The starting design is a helical minibinder of 68 residues, set against a bacterial peroxiredoxin. All structures and binding outcomes here are computed, and none has been tested by experiment.

Target sequence: MANKLFMMLQNTTPSNPHALGAPFFQAAAAATMDYEVEVVLTADAGLLMKKGVAENLRVKEGSPKSVYDFIKDAYDAGVVFKVCTPALELNNFTKDDLIEECSGVVGGAYVVEMVMDDDVKTLSY

Starting binder sequence: SRREEVRELARGATFEQQVLIIEAGPLLKKMEDDPEVAEIERQMIAAKNAGDLARMEALVERLKRLNQ

Folding the sequences together gives this model.
């Protein structure tokens, strides 16, 4: 029985703010259920891991909570966040620009390894 | 079990309720062995089912105080 959730965020981007709640709510819920939870952000979704970005994003205009608050709550529940190398290159930022909640950078082969692992369930946004 | 309780807490939750649930989650997990926290979790589920957002907010603040 799989005990790990791997979530790949590619289309969960700053340009579509209504999409920025559910992935973090679901990742946090899974971590609170004691599943191992890892979220990898690639393409423009990787901007959510750049300092100064998520704290200025809200799913709903006027909401008192930012997307960064959701990321922090998920992190505090045990969610591991990583970004893909292309996200850094395409959006012109470096590892030093990452928020504290992001534990590192991975390549495309890592994503394939996770998707092909029978002990891992995957979900893509 | 924790999985069952988290499932019940999240079931049918509105966006505004989910904002409070994600905030509560790590606190409920961290302090899961405290009988007072177990009671707060039951009250959170009841408040969610009743649509009582103000009560949910108060319960989250109570969790934060217990964590201090």
């Amino acid at each position: 029985m799989a005990n790990k959730l791997f979530m790949m965020l590619q289309n969960t981007t700053p340009s579509n703010p209504h999409a920025l709640g559910a992935p973090f709510f679901q990742a946090a819920a899974a971590a609170t259920m004691d599943y191992e939870v890892e979220v990898v952000l690639t393409a423009d979704a990787g901007l959510l891991m750049k300092k100064g970005v998520a704290e200025n994003l809200r799913v709903k205009e006027g909401s008192p909570k930012s997307v960064y608050d959701f990321i922090k709550d998920a992190y505090d529940a045990g969610v591991v966040f990583k970004v893909c190398t292309p996200a850094l290159e395409l959006n012109n930022f470096t590892k030093d620009d990452l928020i504290e909640e992001c534990s590192g950078v991975v390549g495309g082969a890592y994503v394939v390894e996770m998707v092909m692992d029978d002990d891992v369930k995957t979900l893509s946004y | 079990s924790r999985r069952e309780e988290v499932r019940e807490l999240a079931r049918g939750a509105t966006f505004e309720q989910q904002v409070l649930i994600i905030e509560a989650g790590p606190l409920l997990k961290k302090m899961e062995d405290d009988p007072e926290v177990a009671e707060i979790e039951r009250q959170m589920i009841a408040a969610k089912n009743a649509g009582d957002l103000a009560r949910m907010e108060a319960l989250v603040e109570r969790l934060k105080r217990l964590n201090q």

The binder rests on the target through its first two helices. On helix 1, R2 lies against target T32, R3 hydrogen-bonds to target N3, Y35 and the backbone of M33, and V6 touches target A29, T32 and M33. Helix 2 lays F15, Q18, V19 and I22 across a largely nonpolar patch around target F25 and F70, with I22 also reaching target F24, A28 and D73. Binder E16 and E23 form salt bridges with target K60 and K65. Farther along, binder P26 meets target D76 and A77, and binder K29 pairs with target D34.

Mutations always refer to the binder. Each mutant is built on and compared with the template, meaning the best design so far.

## Mutant 1: R3H

R3H, on helix 1, is expected to hurt binding badly. The arginine makes three kinds of hydrogen bond and also lies along target M33 and Y35, whereas the histidine mutant cannot be placed on the target with confidence. Histidine is shorter and has fewer donors, so it probably cannot span the same partners.

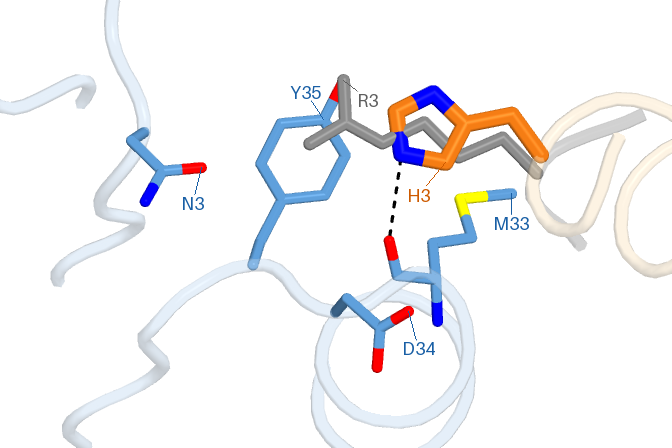
R3H beside target N3, M33, D34 and Y35, with the old side chain in gray, the new one in orange and target residues in blue. Here and below, any dashes link polar atoms that lie close in one sampled model; the description keeps to bonds found in a majority of the models.

## Mutant 2: R2Y

With R2Y, predicted binding is much weaker. R2 touches only target T32, yet replacing it with tyrosine leaves no reliable binding pose. That modest contact does not explain so large a loss.

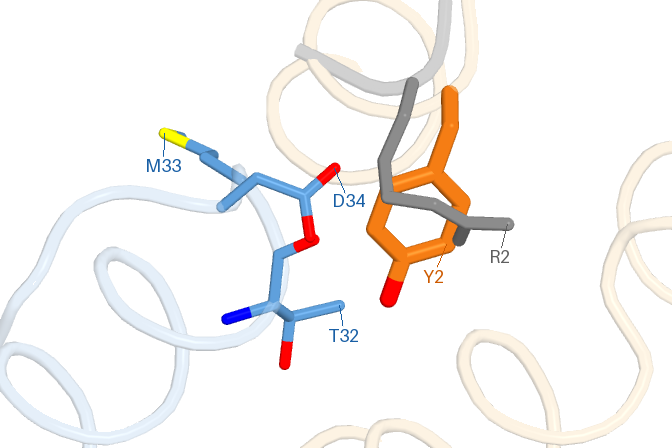
R2Y laid onto the template's pose, near target T32, M33 and D34.

## Mutant 3: D34N

Binder D34N leaves predicted binding about the same. This loop position makes no lasting contact with the target as either aspartate or asparagine, so removing its charge seems to matter little. The starting design remains the template.

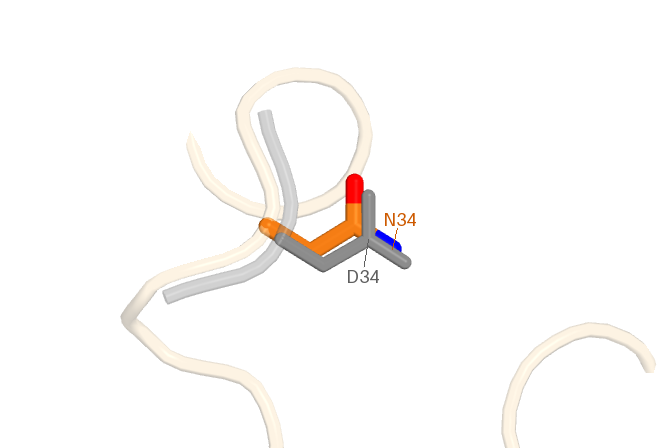
Binder D34N, with no target residue close enough to be drawn.

## Mutant 4: R2Y+A10V

R2Y+A10V is expected to hurt greatly. A10, farther along helix 1, has no steady partner on the target, and enlarging it does not rescue the tyrosine substitution: the pose is again uncertain. Since R2Y alone does the same, this says little about valine at position 10.

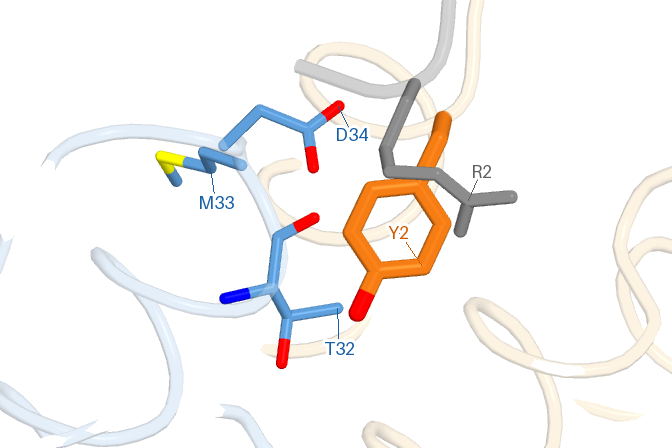
R2Y laid onto the template's pose, with target T32, M33 and D34.

## Mutant 5: I22E+K29V

Predicted binding is far weaker for I22E+K29V, and no dependable pose emerges. Both changes fall on helix 2. Glutamate would bring a negative charge among target F24, F25 and F70, close to the acidic D73. Valine cannot reproduce the lysine's salt bridge to target D34 or its hydrogen bonds to the backbone of A31 and A77. Either change could be responsible.

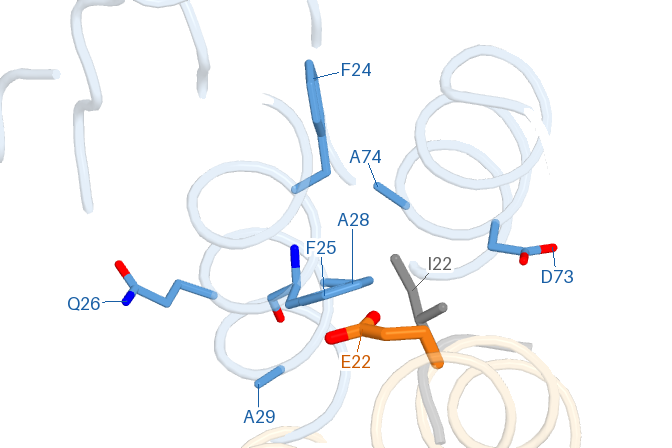
I22E laid onto the template's pose, among target F24, F25, A28 and D73.

## Mutant 6: V19I

V19I gives weaker predicted binding. On helix 2, valine and isoleucine both rest against target K65 and F70, so the added carbon brings no new partner. The space may be tight, although the contacts do not show why the mutant suffers.

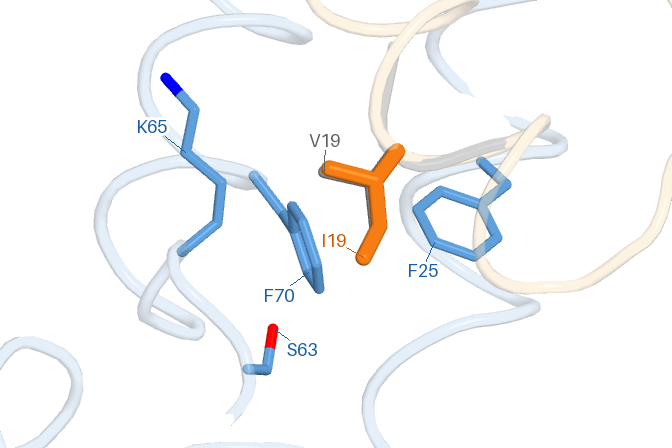
V19I near target F25, S63, K65 and F70.

## Mutant 7: A10V+E32R

A10V+E32R is expected to help, and it becomes the template. Neither original residue holds a steady contact. Now V10 reaches target F25, and R32, in the loop after helix 2, forms a salt bridge with target D34. Binder I21 also meets target F25, while three contacts lapse: V6 with target A29, F15 with target F25, and I22 with target F24.

Both substitutions make chemical sense, one adding nonpolar surface beside an aromatic ring and the other reversing a charge near an aspartate. This comparison cannot divide the credit between them.

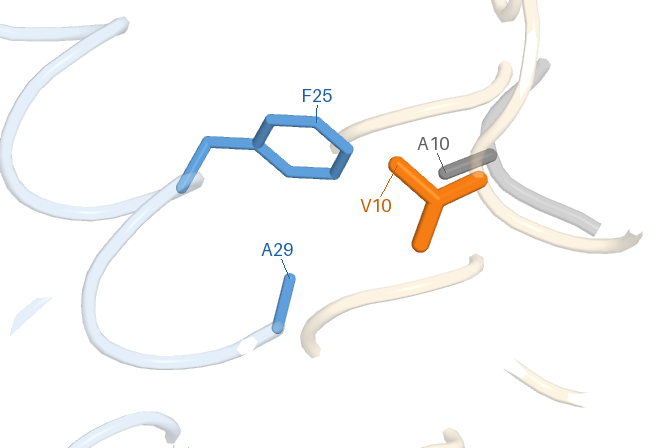
A10V beside target F25 and A29.

## Mutant 8: R2Y

On the new template, R2Y makes predicted binding stronger and is carried forward. R2 has been forming a salt bridge with target D34; tyrosine instead lies against target T32 and hydrogen-bonds to its backbone. Binder R3 gains a hydrogen bond to the backbone of target D34, and R7 reaches target M33. Binder I21 leaves target F25, and binder K64 no longer sits near the like charge of target K65.

This mutant differs from mutant 4 only by E32R. Perhaps R32, by pairing with target D34, secures the pose and frees position 2 for another role. The value of a mutation can depend on the sequence around it.

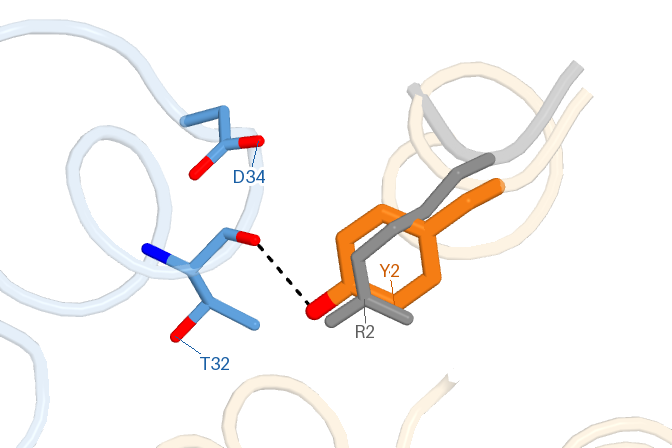
R2Y with target T32 and D34.

## Mutant 9: V6W+V19Y

V6W+V19Y is expected to hurt severely. V6 fits against target T32 and M33, and V19 against target K65 and F70. With large aromatic rings at both sites, the binder has no well-defined placement. Crowding is a plausible cause, though the two effects cannot be separated.

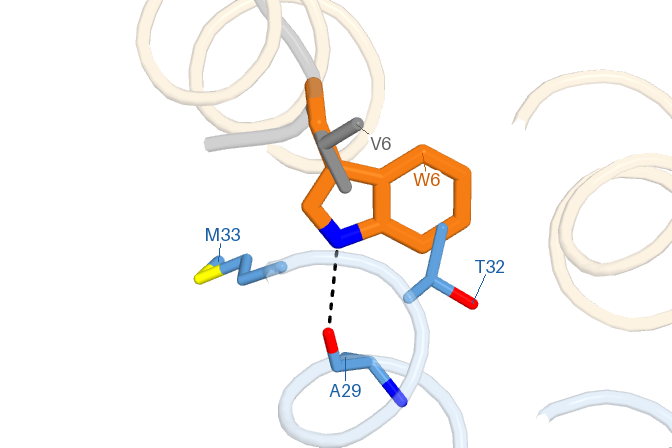
V6W near target A29, T32 and M33.

## Mutant 10: Y2D+R3L

For Y2D+R3L, predicted binding is much weaker. Aspartate loses the tyrosine's hold on target T32. Leucine still touches target M33, but gives up target Y35 and the hydrogen bonds to the backbone of M33 and D34. Binder I21 returns to target F25, which apparently does little to offset losing both attachments at the start of helix 1.

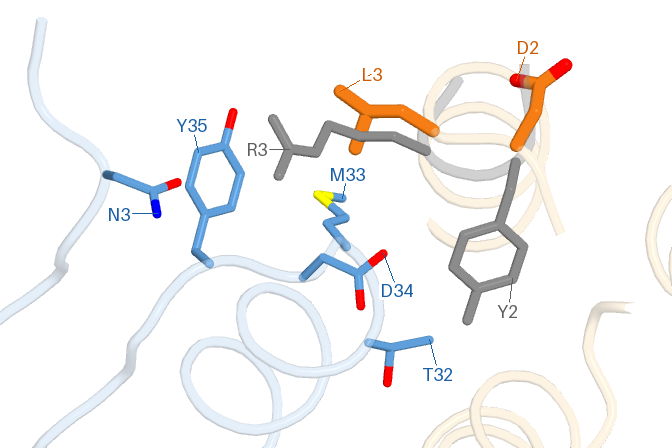
Y2D and R3L with target N3, T32, M33, D34 and Y35.

## Mutant 11: R3T

R3T is expected to hurt a great deal, leaving the pose unresolved. Threonine can form hydrogen bonds, but is probably too short to reach the backbone of target M33 and D34 or to lie along Y35. As with histidine, being polar does not appear to be enough.

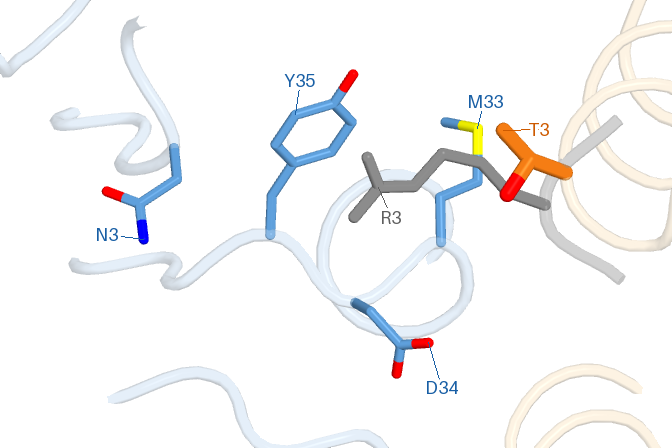
R3T near target N3, M33, D34 and Y35.

## Mutant 12: I22M+D34N

Predicted binding is stronger with I22M+D34N, and both mutations enter the template. I22 contacts target F25, A28 and F70. Methionine keeps these and recovers target F24 and D73, while binder I21 again meets target F25. A longer, flexible side chain may settle more fully among the aromatic rings.

Binder N34 still has no steady target contact. Because D34N alone was neutral on the starting design, methionine is the likelier source of the gain.

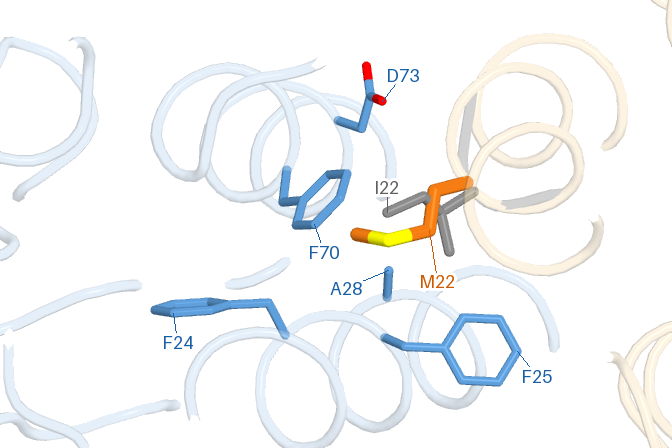
I22M among target F24, F25, A28, F70 and D73.

## Mutant 13: V10F

V10F makes predicted binding far weaker. Valine now sits among target F25, A29 and M33; phenylalanine trades F25 for T32, and the binder shifts. Y2 picks up target D34 and M22 picks up target A29, but R3 stops packing against target M33, and F15 leaves target V59 and K60. The ring seems too large for the site, with effects that spread across both helices.

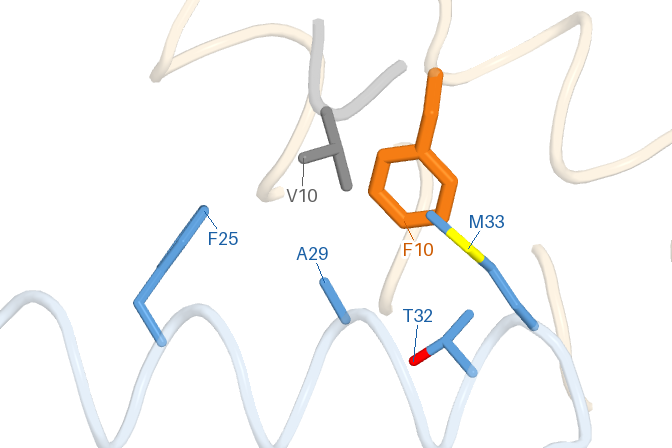
V10F with target F25, A29, T32 and M33.

## Mutant 14: R3L

R3L by itself is expected to hurt. Leucine retains target M33, but loses Y35 and the hydrogen bonds to N3 and the backbone of M33 and D34. Binder V10 also parts from target M33, and K29 loses its salt bridge to target D34. A nonpolar chain appears to replace only the packing role of arginine. The drop is smaller than for Y2D+R3L, hinting that Y2D added to that loss, although the templates differ.

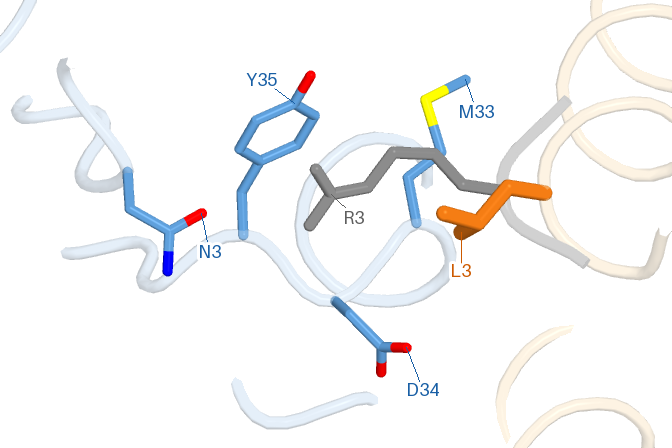
R3L beside target N3, M33, D34 and Y35.

## Mutant 15: R3Y+Q18F

With R3Y+Q18F, predicted binding is much weaker. Y3 lies against target M33 and Y35 and hydrogen-bonds to Y35, but lacks arginine's bonds to N3 and the target backbone. On helix 2, F18 touches target F25, as glutamine did. Binder F15 gains that same partner, while V10 loses target F25, A29 and M33. The added bulk may lift helix 1 away, though neither mutation can be singled out.

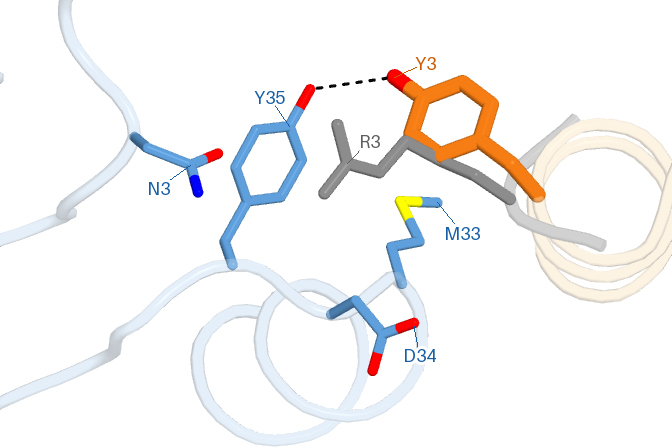
R3Y with target N3, M33, D34 and Y35.

## Mutant 16: Q18F+M22P

Q18F+M22P is expected to hurt badly, and its placement on the target is uncertain. Proline lacks methionine's reach toward target F24, F25 and F70, and without a backbone NH it may distort helix 2. That is a plausible explanation, but Q18F, next to target F25, could also contribute.

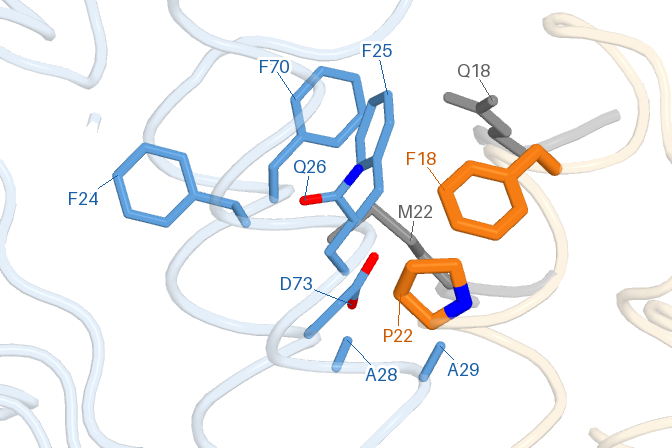
Q18F and M22P laid onto the template's pose, near target F24, F25, A28, F70 and D73.

## Mutant 17: R3Y+F15D

Predicted binding is far weaker for R3Y+F15D, which yields no trustworthy pose. Besides removing the arginine from helix 1, it replaces the helix 2 ring that rests on target V59, K60 and F70 with a small, charged side chain. Aspartate is a poor match for that mostly nonpolar contact, but the share of each mutation is unknown.

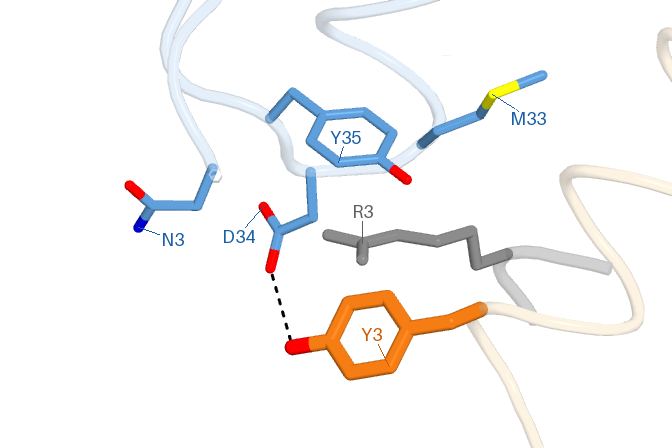
R3Y near target N3, M33, D34 and Y35.

## Mutant 18: Y2I+V6T

Y2I+V6T is expected to hurt greatly. Isoleucine touches target Y35 and gives up T32, including the backbone hydrogen bond. Threonine keeps valine's contacts with target T32 and M33, but substitutes a hydroxyl for a methyl group. The lost bond, a polar group in a nonpolar contact, or both may account for the result.

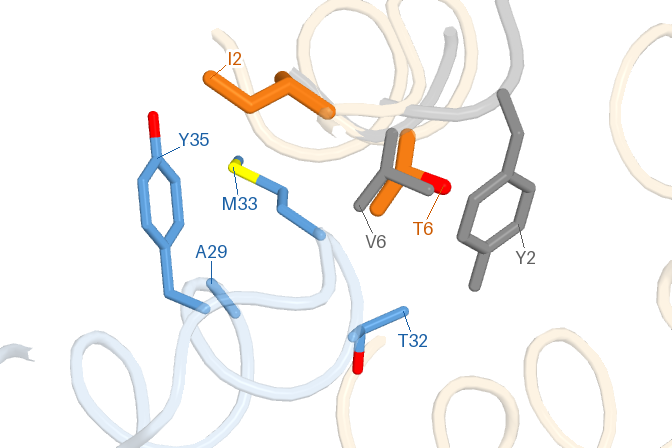
Y2I and V6T with target A29, T32, M33 and Y35.

## Mutant 19: E23N

E23N leaves predicted binding much weaker. The glutamate on helix 2 forms a salt bridge with target K65, whereas the shorter, neutral asparagine only grazes target K65 and D73. With no other contact changing, this charge pair appears to be an important part of the interface.

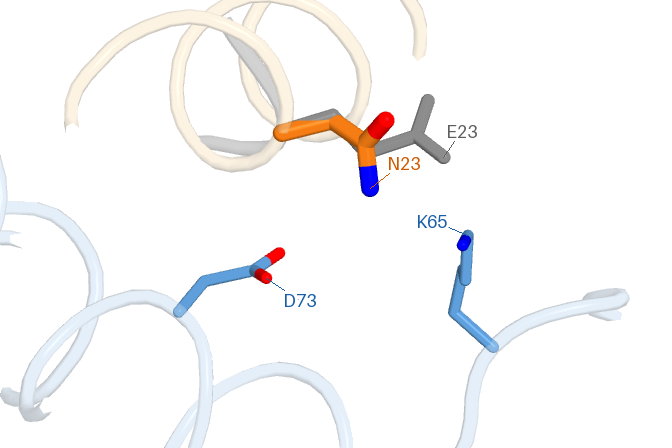
E23N beside target K65 and D73.

## The final design

The best design overall is mutant 12, which carries R2Y+A10V+I22M+E32R+D34N relative to the start. Its predicted binding is far stronger than that of the starting design, and its interface is modelled with confidence.

Final binder sequence: SYREEVRELVRGATFEQQVLIMEAGPLLKKMRDNPEVAEIERQMIAAKNAGDLARMEALVERLKRLNQ

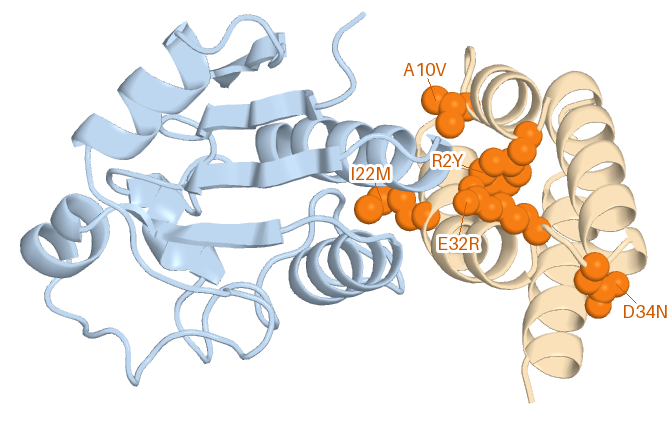
The final complex, with the target in pale blue, the binder in pale orange and the side chains that differ from the start as orange spheres.

## What the target wants from a binder

The predictions favor a nonpolar center made of moderately sized side chains. Binder V6 and V10 cover target A29, T32 and M33, with V10 also reaching F25. Binder V19 rests on target K65 and F70, and M22 extends among target F24, F25 and F70. Binder F15 covers target V59, K60 and F70, although it was never varied alone.

Around this center, they favor long polar side chains with specific partners. Binder R3 bonds to target N3 and the backbone of M33 and D34, and every mutant that replaces it fares worse. Binder E23 supplies the negative charge for target K65, while K29 and R32 supply positive charges for target D34. Tyrosine at binder position 2 suits target T32, but is favored only in designs that also contain R32. Binder position 34 accepts aspartate or asparagine.

The predictions argue against replacing R3, neutralizing E23, or going beyond valine in size at positions 10 and 19. With less certainty, because these changes came in pairs, they also discourage bulky rings at positions 6 and 18, acidic residues at 15 and 22, and proline at 22.